The target is a DUF2441 domain-containing protein from Eubacteriales.

Target sequence: MNTRYYHVVTERPMELNQVIVFDQAHPNGVANRVKRVLELKENQPEVEADLPAFDKMVLENLGHWSNVASRELMLEKVRKEDFSEFPSRMACLYVSASLEEAEKWAKHFIEIGRETFQIVALENEGNCFTGDAHNCWYECASEEEARKRAFHYWKVLDNGKNEDPVFETIIDGRICVVEVIKDFRDNE

Starting binder sequence: MKLTKESIKKVMAMPGGEMPHKISDGKKLNIFKSDKDSSKFKIEDSDIEYTIDEIVELLNKLS

Co-folded model of the target and the binder:
């Protein structure tokens, strides 16, 4: 029996029976953003009107984006060393374990003005992991602290009983769209 | 529609820790989780840190 996951589609519409692959050879948008942040940090080009919007945002906020990139790199380093059975955050799809949670996410995305196409049900030939996003950080005093926080995230340790956890589920491998549950475009 | 605390908290927990917000003059204002205090929020290019209540009120006024 395959576990069902639910996904709010915000980038490009999906079709029934569509297959998506995430693995070492097929990285995701998080991986691409981290790579781009590192390139921009190294080169530090002038901020000009014709730069892509993401590039401008990174260059104008290098401290924040450097912390994001460092966090993702440490999370992946610790995953490869001690938790290799779990999906990489850089080669995965972010999903919900229940339809109810996916519906809440769709409401949140719509409320903030993010284009939202569909809710789909998925099944994958691969792995899954559920963690608390509150265990992700932006600035640490040292590499040792960053490594400890990355280990905490993957080990799913409760670091003080977060009052309002934000659970995130990630899946990898061969992912198939098994149902289009709701298509927000069908209303007009 | 007015932004709610729940939506801001959830969206800003996503990998980038950022949320663009359009203000009334059509410009985008990027909102980040504070690097210093994960319970706080910042507007780009400012050192001022806001609670969730403060940032929700501010963003709704600017909309």
């Amino acid at each position: 029996m395959n576990t069902r996951y639910y996904h709010v589609v915000t980038e490009r519409p999906m079709e029934l029976n569509q297959v998506i692959v995430f693995d070492q050879a097929h990285p995701n948008g998080v991986a691409n953003r981290v790579k781009r942040v590192l390139e921009l940090k190294e080169n530090q080009p002038e901020v000009e009107a014709d730069l892509p919007a993401f590039d401008k945002m990174v260059l104008e906020n290098l401290g924040h984006w450097s912390n994001v990139a460092s966090r993702e790199l440490m999370l992946e380093k610790v995953r490869k060393e001690d938790f290799s059975e779990f999906p990489s955050r850089m080669a995965c799809l972010y999903v919900s374990a229940s339809l109810e949670e996916a519906e809440k996410w769709a409401k949140h995305f719509i409320e903030i003005g993010r284009e939202t196409f569909q809710i789909v049900a998925l099944e994958n030939e691969g792995n899954c992991f559920t963690g608390d996003a509150h265990n992700c950080w932006y600035e640490c005093a040292s590499e040792e602290e960053a490594r400890k926080r990355a280990f905490h995230y993957w080990k799913v340790l409760d670091n003080g009983k977060n009052e309002d956890p934000v659970f995130e589920t990630i899946i990898d491998g061969r992912i198939c769209v098994v149902e289009v549950i709701k298509d927000f475009r069908d209303n007009e | 529609m007015k932004l709610t605390k729940e939506s801001i908290k959830k969206v800003m927990a996503m990998p980038g820790g950022e949320m663009p917000h359009k203000i009334s003059d059509g410009k985008k204002l990027n909102i980040f989780k504070s690097d210093k205090d994960s319970s706080k929020f910042k507007i780009e290019d400012s050192d001022i840190e806001y609670t969730i209540d403060e940032i929700v009120e501010l963003l709704n006024k600017l909309s």

All structures and binding outcomes here are computed predictions, and none has been measured in an experiment.

## Step 1: M14L

This step looks at M14L, and the predicted call is no real change in binding. Leucine rests against target W105 and F109 just as methionine does, which suggests that either hydrophobic side chain can cover these aromatic rings from this loop position. The starting binder remains the template, the best design so far, on which each new mutation is made.

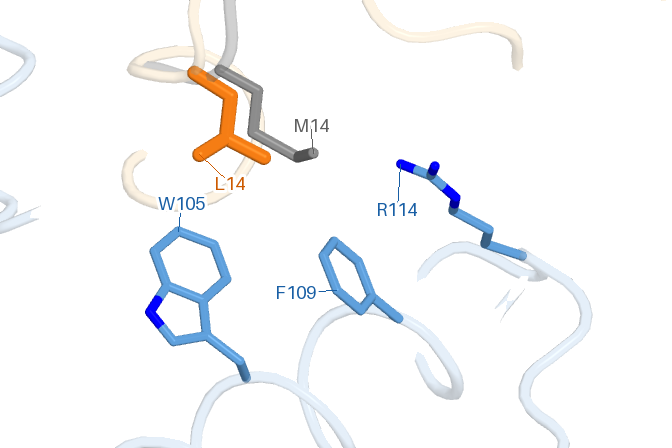
M14L beside target W105, F109 and R114, with the old side chain in gray, the new one in orange and target residues in blue. Here and below, any dashes link polar atoms that lie close in one sampled model; the text goes by what most predictions agree on, which may be fewer bonds.

## Step 2: E44H

After E44H, the binder is expected to show about the same affinity as the template. Binder E44 sits in a loop close to target E60, another negative charge, and histidine replaces that pairing with a hydrogen bond. The apparently better chemistry brings no clear benefit, so the template keeps E44.

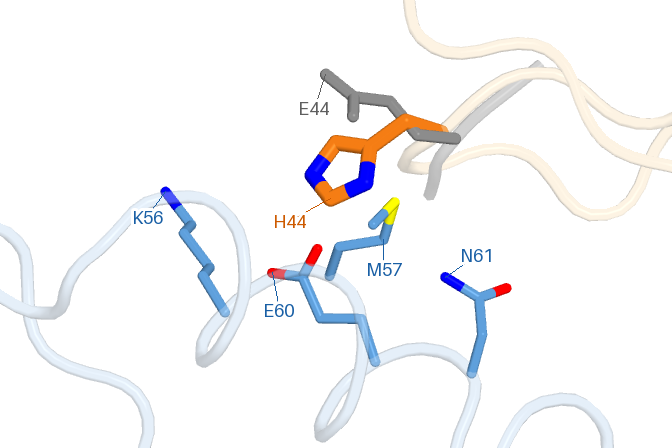
E44H near target K56, M57, E60 and N61, with the old binder laid onto the new pose.

## Step 3: E18H

Within the binder, E18H greatly increases predicted affinity for the target. Glutamate at this first-strand position lies against target M57 and W65 and forms a salt bridge with target R33. Histidine keeps the first two contacts and gives up the bridge. Elsewhere, binder F32 reaches target W65, binder K33 and the S34 backbone engage target W137, and binder D35 leaves target Y138.

A mostly neutral ring may suit the methionine and tryptophan surface better than a charge that prefers water. E18H joins the template.

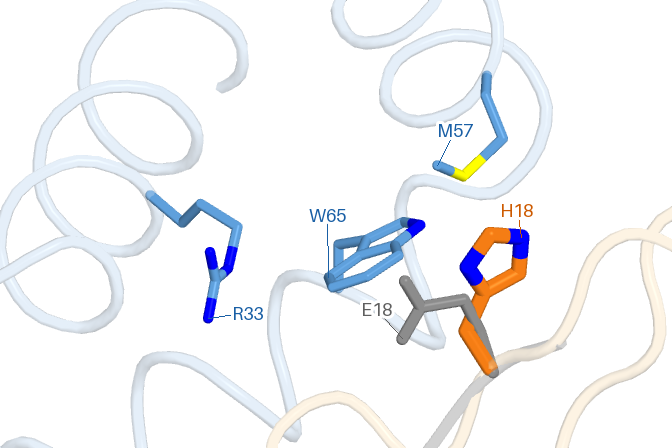
E18H with target R33, M57 and W65.

## Step 4: H21F

Upon H21F, the complex is predicted to form more readily. Neither residue at this first-strand position keeps a lasting contact with the target, so the effect may be indirect, perhaps through the binder's own packing.

The backbone of binder P15 gains a hydrogen bond to target R71, and binder D35 gains a backbone-to-backbone bond with target E139. A salt bridge from D35 to target R71 is lost, as is the bond from binder S34 to target W137. H21F is carried forward.

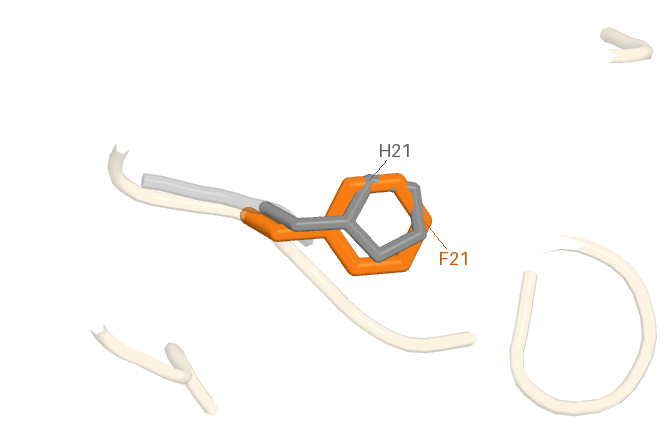
H21F, with no target residue near enough to draw.

## Step 5: M12K

Against the target, the M12K variant is predicted to perform far worse than the template. Binder M12, in the first helix, only grazes target Y138, yet with lysine there the binder cannot be placed reliably. So light a contact does not explain the loss. Methionine may instead help hold the binder in shape, and it stays.

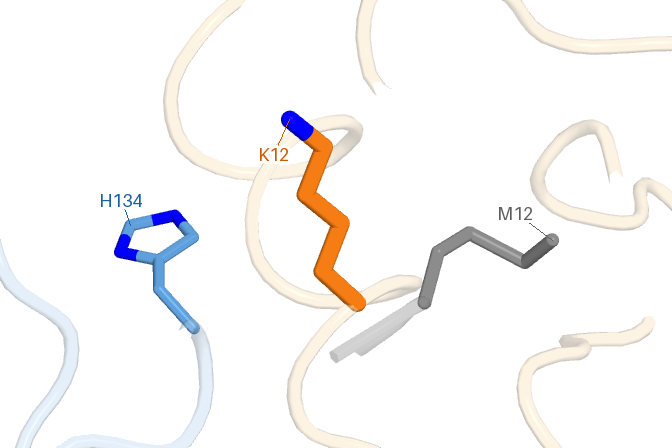
M12K near target H134.

## Step 6: G16L+H18V

For G16L+H18V, the predicted call is reduced binding. In the loop, binder L16 keeps glycine's backbone hydrogen bond to target H64 and adds contacts with target R33 and W65. In the strand, V18 still meets target W65 but no longer reaches M57.

Binder M12 gains a backbone bond to target Y138, and binder F21 and K22 engage target I112. Binder L3 leaves I112, however, and binder D35 loses its bonds to target H64 and E139. The binder seems to settle differently, and neither mutation can be blamed alone. Both are dropped.

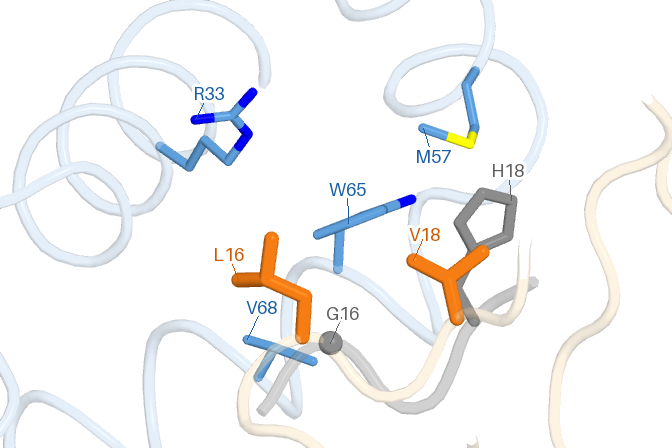
G16L+H18V with target R33, M57, W65 and V68.

## Step 7: L3H+V11A

After L3H+V11A, the binder is expected to show a large loss in affinity relative to the template. Binder L3, in the opening loop, leans on target E111 and I112, while V11 in the first helix meets target F109 and I112. The variant has no dependable bound arrangement. A more polar residue and a smaller one plausibly leave this largely hydrophobic patch poorly covered, though their effects cannot be separated. The template is unchanged.

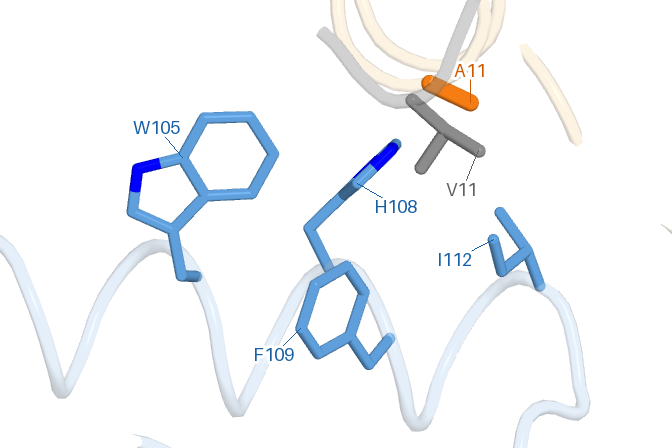
V11A with target W105, H108, F109 and I112.

## Step 8: M14S

The M14S mutation decreases the binder's predicted affinity. Serine makes no persistent target contact where methionine covers target W105 and F109. The salt bridge from binder K9 to target D164 also goes, along with the backbone bond from binder D35 to target E139. Since leucine is tolerated here, the aromatic pair appears to need a sizeable hydrophobic partner. M14 is retained.

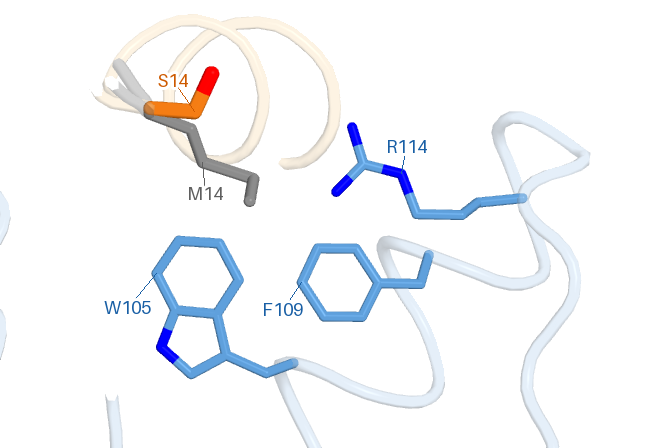
M14S with target W105, F109 and R114.

## Step 9: D35N

Upon D35N, the modelled complex forms less readily. From its loop, binder D35 hydrogen bonds to target H64 and N67, nestles against them and Y138, and pairs its backbone with that of target E139. Asparagine keeps only a contact with N67, and binder E44 also parts from target N61. The two side chains are nearly the same size, so the carboxylate's charge or its ability to accept hydrogen bonds probably matters. D35 stays.

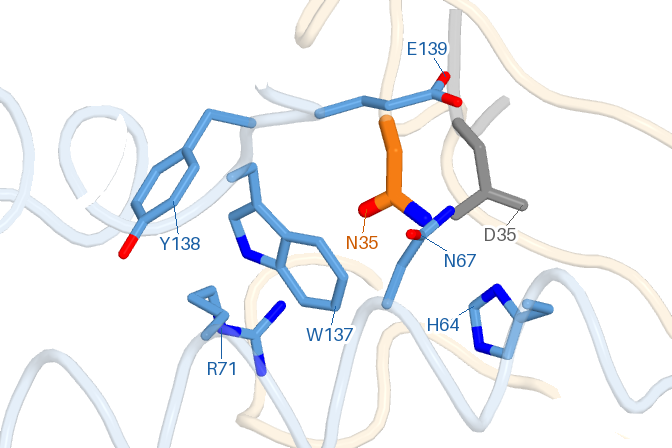
D35N among target H64, N67, R71, W137, Y138 and E139.

## Step 10: M12W

Against the target, M12W performs far worse than the template in the prediction. Tryptophan, like methionine, only brushes target Y138, but other contacts move. The backbone bond to target H64 passes from binder G16 to G17, and binder F21 and E44 pick up target I112 and M57, respectively. Binder F32 loses target W65, and binder D35 loses its backbone bond to target E139. The bulky ring may distort the binder's shape, and it is not kept.

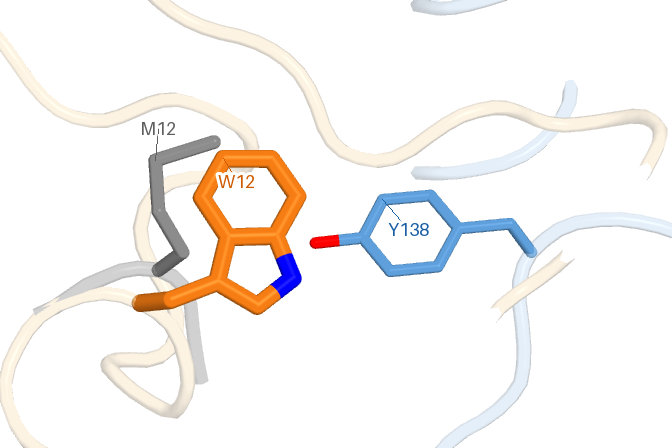
M12W beside target Y138.

## Step 11: M14G+D35K

This step looks at M14G+D35K, and the predicted call is sharply reduced binding. No reliable complex emerges. Glycine removes the side chain that covers target W105 and F109, while lysine puts a long, positive residue where aspartate bonds to target H64 and N67. Both loop positions are sensitive on their own, so either mutation could contribute. Neither is carried forward.

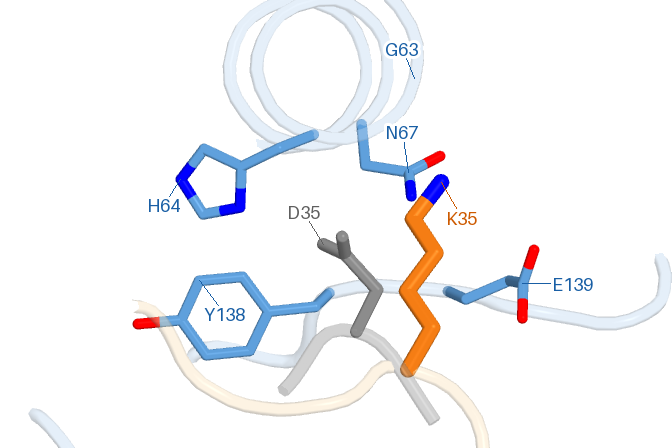
D35K near target H64, N67, Y138 and E139, with the variant laid onto the template's pose.

## Step 12: H18R

After H18R, the binder is expected to have much lower affinity than the template. Arginine still lies against target M57 and W65, but links elsewhere disappear: binder K9 to target D164, binder P15 to target R71, and binder D35 to target E139. With glutamate also faring much worse than histidine, this site may prefer a compact ring to a flexible chain of either charge. H18 remains.

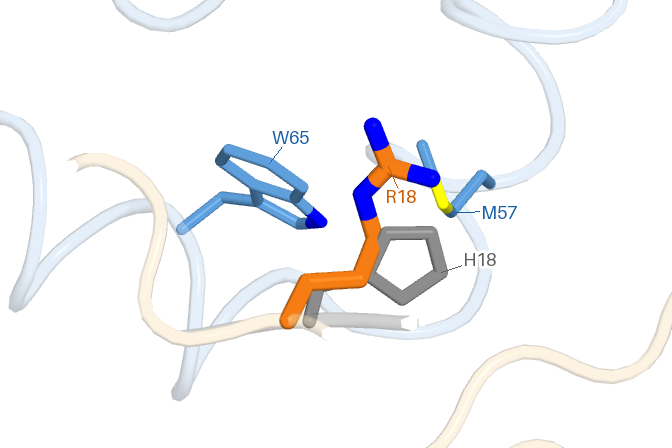
H18R with target M57 and W65.

## Step 13: M12F

Within the binder's first helix, M12F greatly decreases computed affinity. Phenylalanine skims target W137 in place of Y138, binder V11 loses target F109, and binder D35 loses its backbone bond to target E139. Together with the lysine and tryptophan results, this suggests that position 12 needs a side chain both nonpolar and flexible to support the binding face. The template keeps methionine.

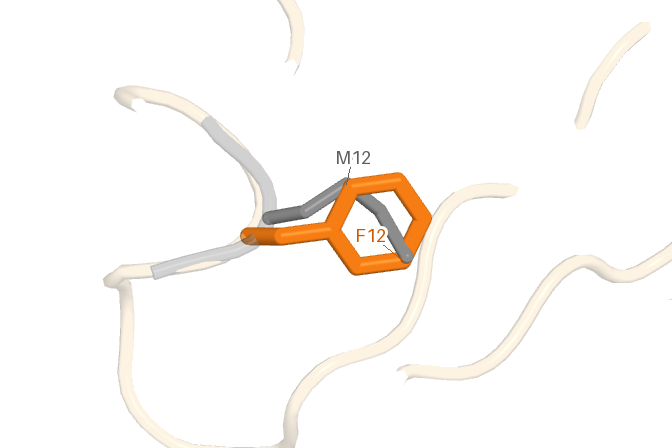
M12F, with no target residue close enough to show.

## Step 14: V11K+D35H

Upon V11K+D35H, the complex is predicted to form far less readily. The binder's placement is too uncertain to read new contacts. Lysine brings a charge to the helix position facing hydrophobic target F109 and I112, and histidine removes the loop carboxylate that bonds to target H64 and N67. Either could be costly, and the pair is discarded.

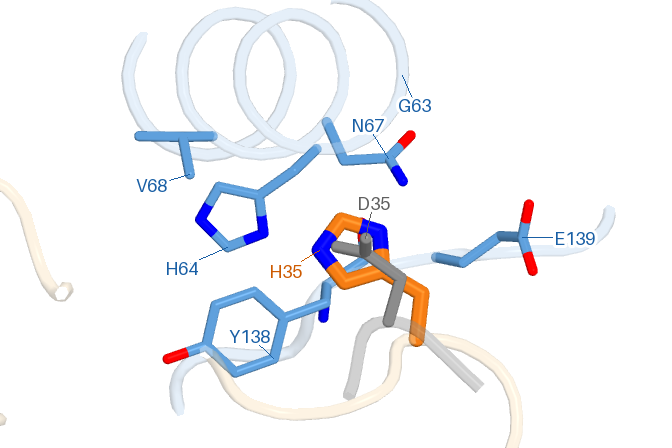
D35H near target H64, N67, Y138 and E139, with the variant superimposed on the template's pose.

## Step 15: S7D

Against the target, the S7D variant is predicted to do far worse than the template. Binder S7, in the first helix, hydrogen bonds to target H108 and E111. Aspartate holds on to H108 but sets a negative charge beside E111. Repulsion probably displaces this end of the binder, since binder L3, T4 and V11 lose interactions with target I112, E111 and F109, respectively. S7 is retained.

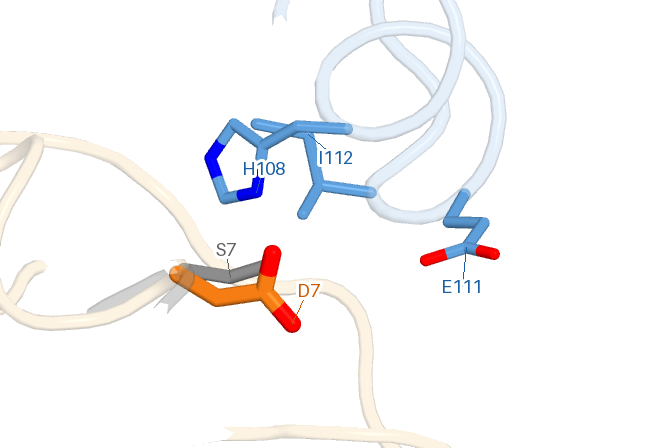
S7D with target H108, E111 and I112.

## Step 16: L3I+T4S

For L3I+T4S, the predicted call is enhanced binding. In the opening loop, binder I3 makes only glancing contact with target E111 and I112, where leucine sits more closely. Binder S4 preserves threonine's backbone and side-chain hydrogen bonds to E111 without pressing against it. These lighter contacts do not explain the gain, and neither mutation is tested alone. Both enter the template.

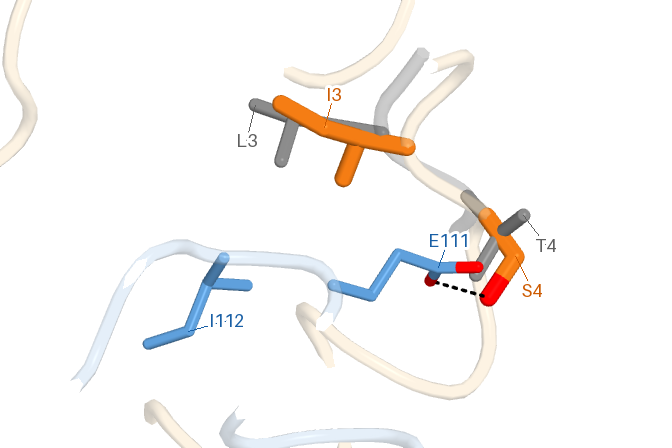
L3I+T4S beside target E111 and I112.

## Step 17: K33R

After K33R, the binder's expected affinity is on par with the template's. Lysine and arginine at this second-strand position both lie along target Y138, so either long, positive side chain seems to serve. The template keeps K33.

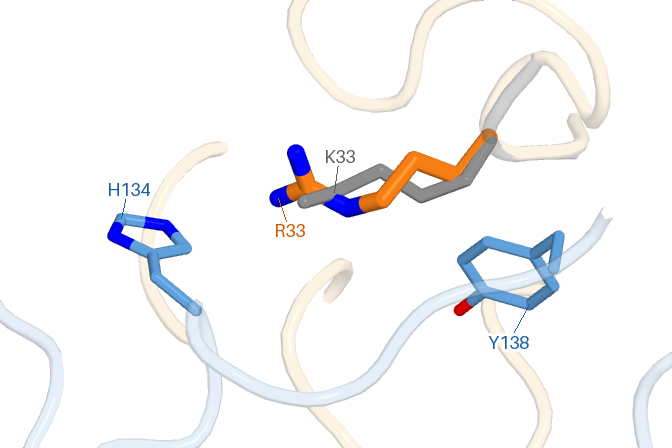
K33R with target H134 and Y138.

## The resulting design

The best design overall carries L3I+T4S+E18H+H21F. It is predicted to bind far better than the starting binder, and its interface is modelled with confidence.

Final binder sequence: MKISKESIKKVMAMPGGHMPFKISDGKKLNIFKSDKDSSKFKIEDSDIEYTIDEIVELLNKLS

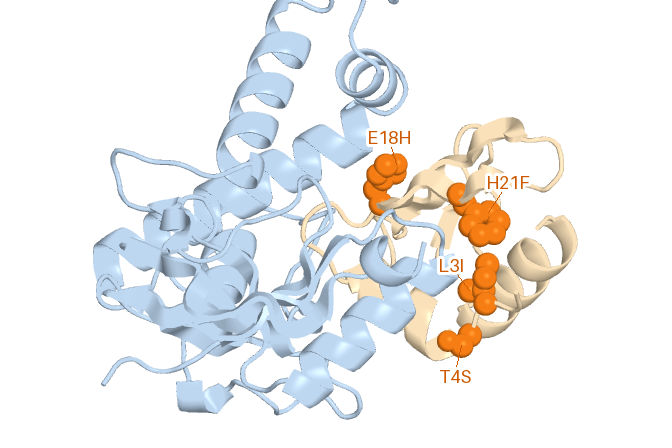
The whole final complex, with the target in pale blue, the binder in pale orange and side chains that differ from the start as orange spheres.

## What this target wants

The predictions favor hydrophobic cover for target W105, F109 and I112, supplied by binder V11, M19 and methionine or leucine at 14. Beside that patch, they favor small hydroxyl residues: binder S7 bonds to target H108 and E111, and S4, favored together with I3, also bonds to E111. Binder K9 and K10 add salt bridges to target D164 and E101, though neither is varied here.

At target M57 and W65, histidine is the preferred residue among those tried at binder position 18, with F32 sharing that surface. Binder position 35 does best as aspartate, linking target H64, N67 and E139. The predictions also favor binder M12 and F21, despite their having little or no direct contact.

The mutations to avoid on this evidence are an acid at binder position 7, lysine or an aromatic ring at 12, a small polar residue at 14, a long charged side chain at 18, and removal of the carboxylate at 35. Shrinking or charging V11 also looks unfavorable, although that is seen only in paired mutations.